User: This minibinder is designed against hydroxyneurosporene synthase from Pseudomonadota. How does it sit?

Target: MTIIAFVGSVFSSYYAWAQRNGNAGRADPENHCCLNVALYGPPGQRGAKRWTMTERSRASITREARRFVIGPSRLEWDGQALTIHVDEVTVPIPGRVRGTVRVVPQRLFNFSTALDDGARHHWGPIAPSARVEVAFDSPGTRWSGHAYLDSNEGTEPIERPFTEWDWSRCSLRDGSTAVIYDVRQKQGADRVLALRFTQDGEVEPFEPPPRQALPRTLWRIGRTMRTDPGVPATVTRTLEDTPFYARSMLRSGLLGEAVESVHETLSVPRLVSPAVRFMLPWRMPRVK

Starting binder: MSDDEELLGRNGYIDGGNIVFIGPDINLLKKVFPELSDEEIVEAAMNMIKQRIPDDYEVELEKIETSEDGSKKEAFFRIKKKEKSN

The predicted pose of the binder on its target:
């Protein structure tokens, strides 16, 4: 599953519209929040797949040090765990998505790094390794496993510095988490972050393996995965396939071991194209 | 009214108890994806809808309508509950 809490969603046509028509070209990002919830379901099981991304107005938002309310859903930190209380409805077919996700970090990291030369966009894992307990009434599902928690923030739209990126994360046998952030800027050099987050709280850079091309998506997004020399990167499951964005499960080699990764790619020129902006309200209704 | 305001206000409709989803303008999409045929765009869009609906529902292409001046070409997708199989 994937859950993302957005403040000023970069995928919102409503936010993009407000930025063009607001005073001095500014819009209130807290008027454009959503909780994106993607339940992929186990292979071969029916009725467990859900996807929701409803934009909420500022009137439906509370943002505090340990609590973030987004419409009917909320995130709460109790000092030990992050609990996400999901209460969403899918579109266009109404389906309830209701339950809890409890994330228990193995270790909290105080790490943040710039993705761009202007240092206007930052990324940092908060809990690159965590335990998760999932309990949904609708769809009826309960399970536990491994989780990854990070954050991205920026002071400007992502179309300013970026053209595309490939991002991936995997768990290693020693319980560390490896992340590769392969970023292409409009101007300036490409950036590659290859970082290992250890159980002891160390952040260790490693030599990024060479790029290998992945099969193109249905929308012809070109994408790459870095994998150990002589070890193919194989797409095992496509989770999302959109005109501008793809998420997949991969098998590859990293740091001398076979790994399974979550891989994401974004095409910024496609995201901001008029034709694709027309499609964004399909994905993301607005409810106050 | 700007093109962005139109993009923000677009919806499907209900017909015969089913939701009919109005797809993106194929002519605009072909400008961004010139290597895709109309059929490939329709298939990719259907797959994207399928990823968003519960797995006990299915999506069908109902029709493709071209505007009177030929400038706009829209696919209409019907979303139906799956029939039980034996």

Model: The binder's second helix and following loop lie against the target's W219, R220 and helical stretch around M279. Its third helix reaches L218, E240 to P243, and W282, while its strands cover the target's P92 and I93. All structures and binding outcomes here are computed predictions, not measurements.

User: Take this as the template, the best design so far. What about D to E at position 4 with E to D at position 74?

Model: Affinity is expected to stay about the same. In the first helix, the longer E4 reaches the target's P94, which D4 does not. Strand position 74 makes no lasting contact either way.

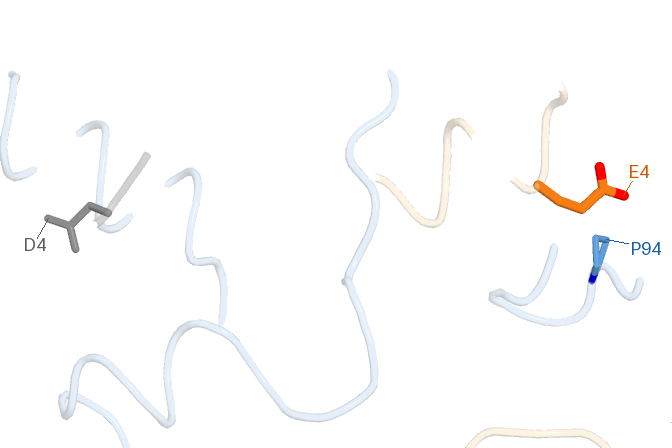
D to E at position 4 near the target's P94, with the old side chain gray, the new orange and target residues blue. Each close-up shows one of several predicted models, with close polar atoms joined by dashes; only those that persist from model to model count as bonds in the text.

User: And L to M at position 7?

Model: No real change in affinity is predicted. Neither side chain at this first-helix position settles against the target.

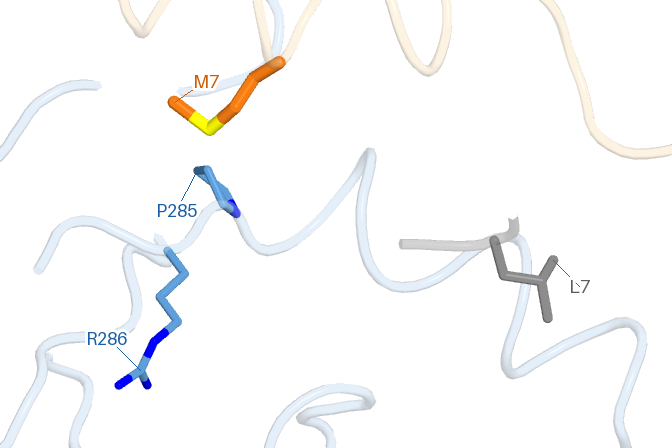
L to M at position 7, with the target's P285 and R286.

User: What does Q to H at position 51 do?

Model: It should leave predicted affinity much as it is. In the third helix, Q51 rests against the target's E240 and D241 and hydrogen-bonds to the D241 backbone. H51 trades these for T238, so that bond appears dispensable.

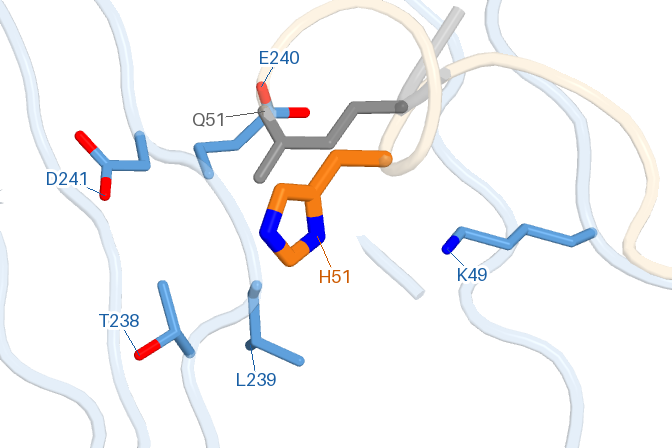
Q to H at position 51, with the target's T238, E240 and D241.

User: Suppose we combine F to L at position 33, N to L at position 47 and R to Q at position 52.

Model: This candidate is expected to reduce affinity sharply, and has no reliable modelled placement. In the template, loop residue F33 touches the target's W219, P243, R270 and V276. Along the third helix, N47 meets the target's L218, and R52 lies against W51 and pairs with E240. Glutamine cannot form that salt bridge, but no mutation can be blamed alone.

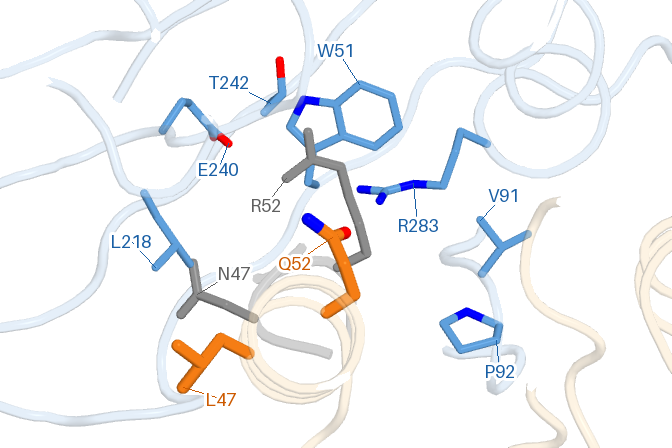
R to Q at position 52 and N to L at position 47, with the target's W51, L218 and E240.

User: How about S to M at position 2?

Model: Predicted affinity hardly moves. S2, at the chain's start, has no stable contact, and methionine only grazes the target's R286.

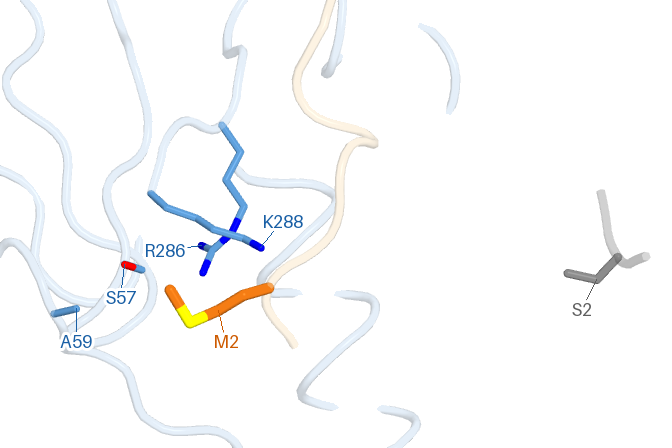
S to M at position 2, with the target's R286 and K288.

User: And M to A at position 48?

Model: The mutation is expected to reduce affinity. M48 extends from the third helix to the target's T242, P243 and W282, whereas alanine just brushes D241 and R283, probably leaving a hydrophobic space unfilled. The binder's E35 also loses its salt bridge to the target's R216.

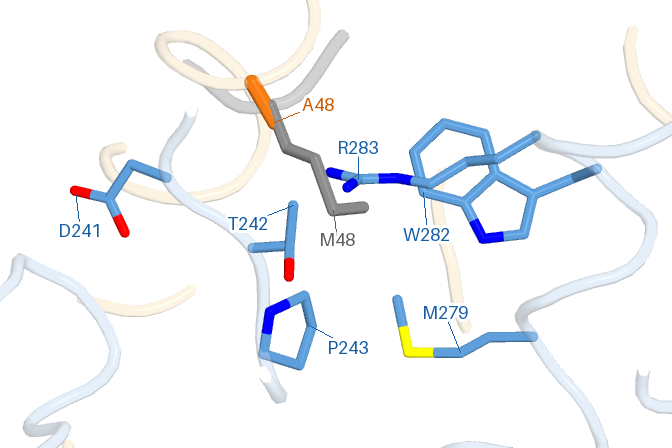
M to A at position 48, with the target's T242, P243 and W282.

User: What happens with L to I at position 7?

Model: Affinity is predicted to hold steady. Unlike leucine, I7 nestles against the target's V89, V91 and P285. However, the binder's D55 loses its hold on the target's R46 and G47, which may offset the gain.

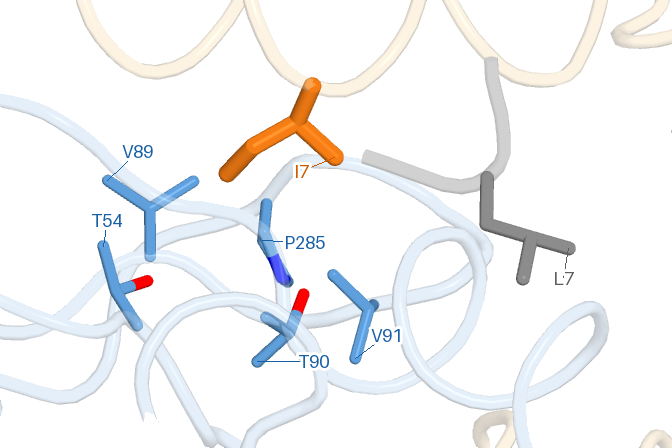
L to I at position 7, with the target's V89, V91 and P285.

User: Consider S to D at position 2, A to K at position 44 and R to K at position 52.

Model: Together they are expected to reduce affinity greatly, leaving no trustworthy pose. The small third-helix A44 sits against the target's L218 and W219, where a long, charged lysine may not fit. Replacing R52 could also disturb its pairing with the target's E240, while S2 has no firm contact to lose. Their effects cannot be separated.

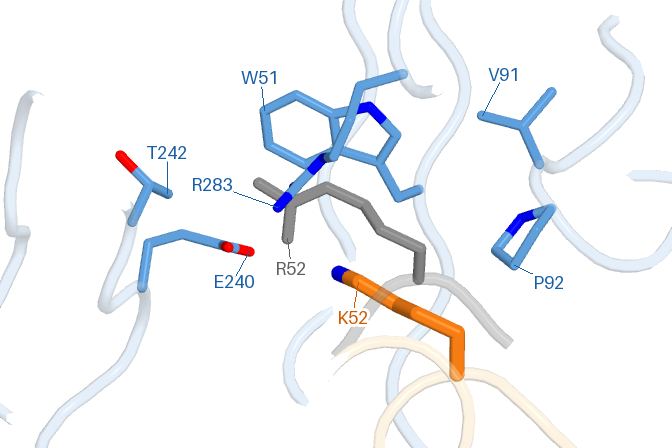
R to K at position 52, with the target's W51, E240 and R283.

User: What about I to Q at position 22, L to K at position 29 and E to R at position 40?

Model: A steep fall in affinity is predicted, and where the binder sits becomes uncertain. Strand residue I22 makes no regular target contact, but second-helix L29 leans on the target's M279, and third-helix E40 pairs with its R220. Burying a lysine or facing arginine with arginine could each be costly.

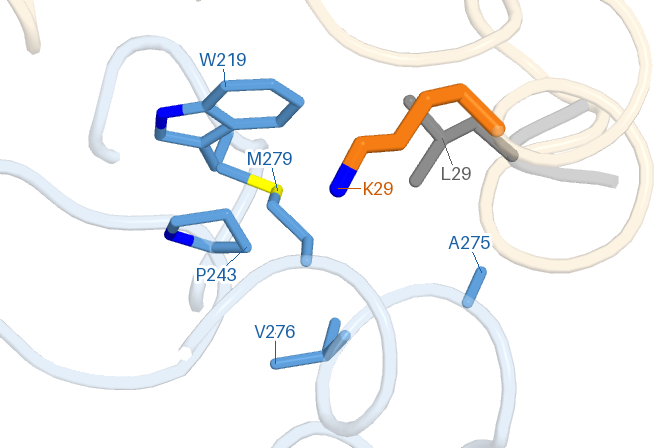
L to K at position 29, with the target's W219, V276 and M279.

User: And E to V at position 5 with L to F at position 36?

Model: This pair is expected to reduce affinity. Position 5, in the first helix, stays off the target. Loop residue L36 touches the target's R220, and phenylalanine adds W219, but the neighboring E35 loses its salt bridge to R216. The ring may crowd this loop, though it is not tested alone.

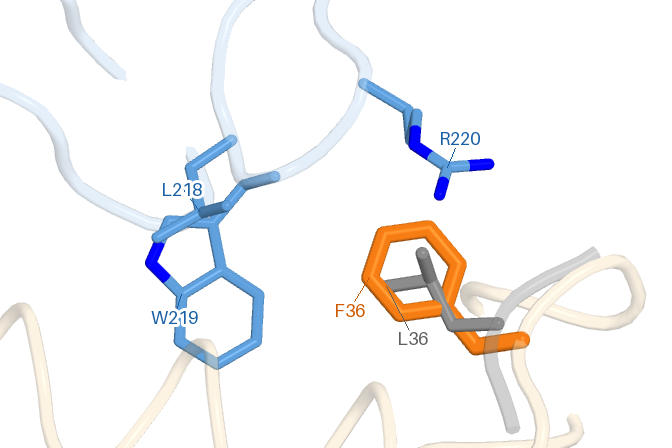
L to F at position 36, with the target's W219 and R220.

User: What does F to V at position 33 do?

Model: It is expected to enhance affinity, so this candidate becomes the template. Valine keeps the target's W219, gives up P243, R270 and V276, and picks up R220, while the binder's V32 now reaches R270. A compact side chain may let the loop settle better. The contacts explain this only partly, since the binder's M48 also slips off P243 and W282.

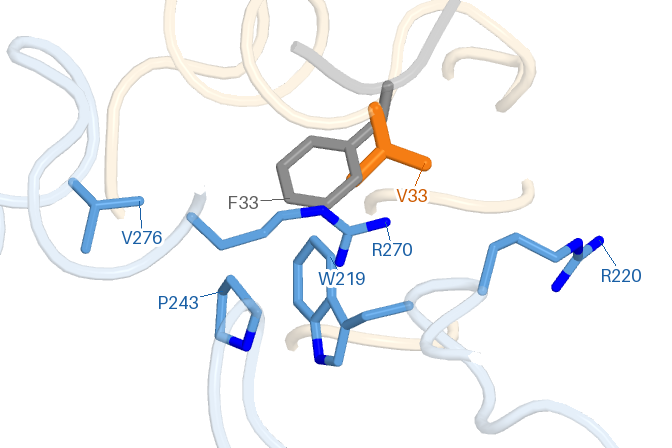
F to V at position 33, with the target's W219, R220, P243 and R270.

User: On that template, how do V to I at position 32, E to S at position 40 and R to K at position 52 fare?

Model: They are expected to reduce affinity, so the template stays. In the second helix, I32 keeps the target's R270 but loses V276. S40 gives up the salt bridge to R220. K52, like arginine, touches the target's W51, and it adds a hydrogen bond to the R283 backbone. The lost charge pair is one plausible cause.

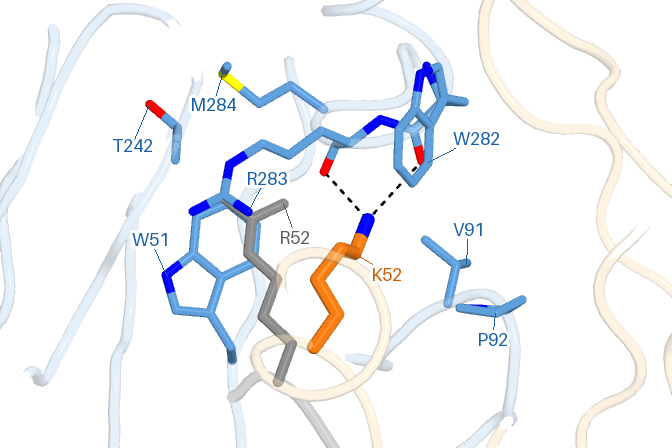
R to K at position 52, with the target's W51 and R283.

User: What about Q to E at position 51, R to L at position 52 and P to D at position 54?

Model: Predicted affinity drops heavily. The binder shifts: E51 leaves the target's E240 and D241 to pair with K49, and L52 leaves W51 for P92. In the following loop, P54 rests on the target's G47, whereas D54 only skims G47 and R50. The third helix also loses contacts with the target's W219 and T242, suggesting that these mutations together unseat it.

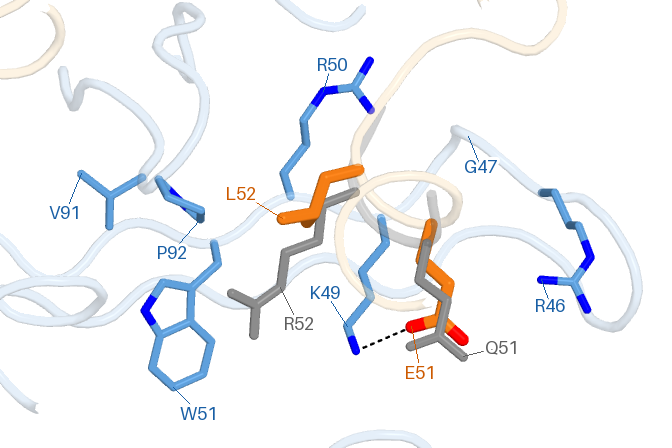
R to L at position 52 and Q to E at position 51, with the target's K49, W51 and P92.

User: And D to E at position 3 with F to L at position 21?

Model: The pair is expected to enhance affinity and is carried forward as the template. Neither acid at first-helix position 3 holds the target, and strand residue L21 touches the target's P92 just as phenylalanine does. The binder's M48 regains the target's W282, but the contacts offer no clear explanation.

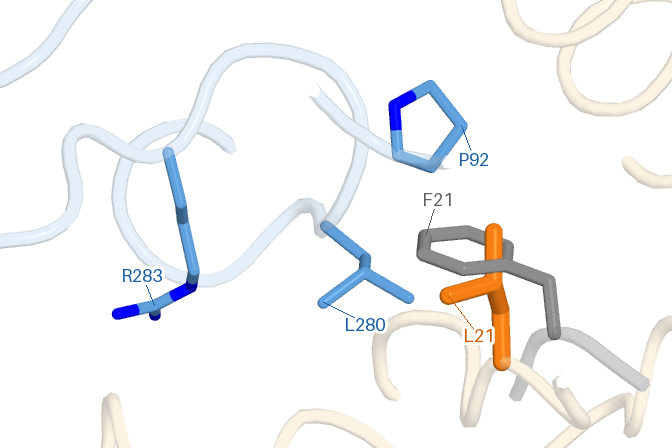
F to L at position 21, with the target's P92, L280 and R283.

User: How about D to F at position 4, L to Y at position 21 and G to M at position 23?

Model: These too are expected to enhance affinity, giving a new template. Where D4 has no stable contact, F4 lies against the target's V91 and P94. Y21 keeps P92, adds the target's W282 and hydrogen-bonds to its backbone. M23, on the same strand, also reaches W282, which glycine does not. The binder's E3 now pairs with the target's R56, although salt bridges from the binder's R52 and D55 are lost. Broader hydrophobic coverage probably helps, but no mutation earns the credit alone.

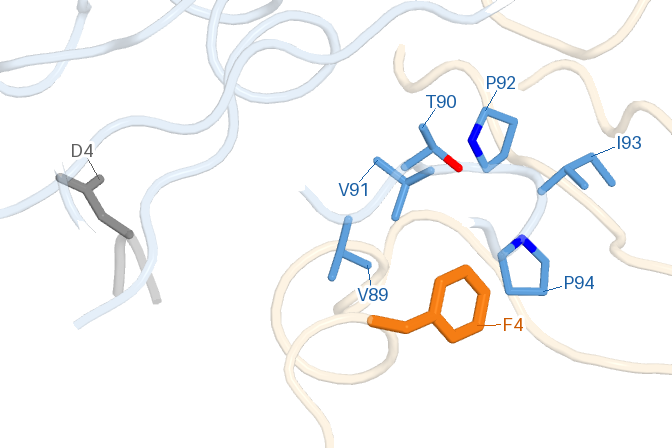
D to F at position 4, with the target's V91, P92 and P94.

User: Which design is best overall, and what does this target want?

Model: That candidate is best, with a confidently modelled interface and much higher predicted affinity than the start. It carries E3, F4, Y21, M23 and V33.

Final binder: MSEFEELLGRNGYIDGGNIVYIMPDINLLKKVVPELSDEEIVEAAMNMIKQRIPDDYEVELEKIETSEDGSKKEAFFRIKKKEKSN

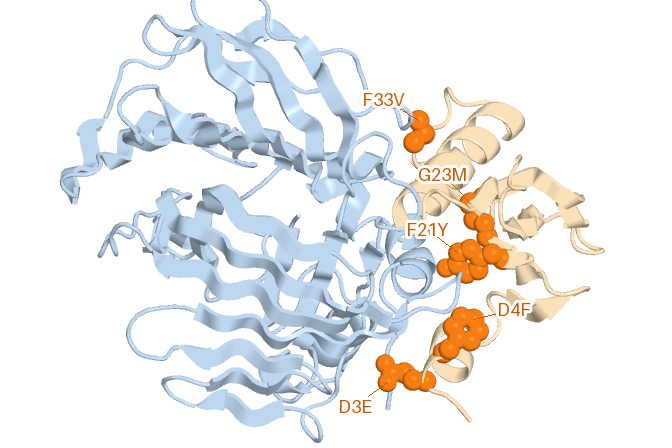
The final complex, with the target pale blue, the binder pale orange and side chains that differ from the start as orange spheres.

The predictions favor nonpolar coverage of three target areas. The stretch from V89 to P94 takes the binder's F4, L7, I19 and I53. The target's W282 takes Y21, M23 and the long M48, and its W219 takes L29, A44 and the compact V33. Around these, the favored design places acids at binder positions 3, 35 and 40, facing the target's R56, R216 and R220.

Single mutations support valine over phenylalanine at binder position 33 and methionine over alanine at 48, while positions 2, 7 and 51 tolerate the swaps tried alone. With less certainty, since these come in combinations, the predictions favor keeping R52 and E40, and avoiding lysine at 29 or 44 and a bulky ring at 36.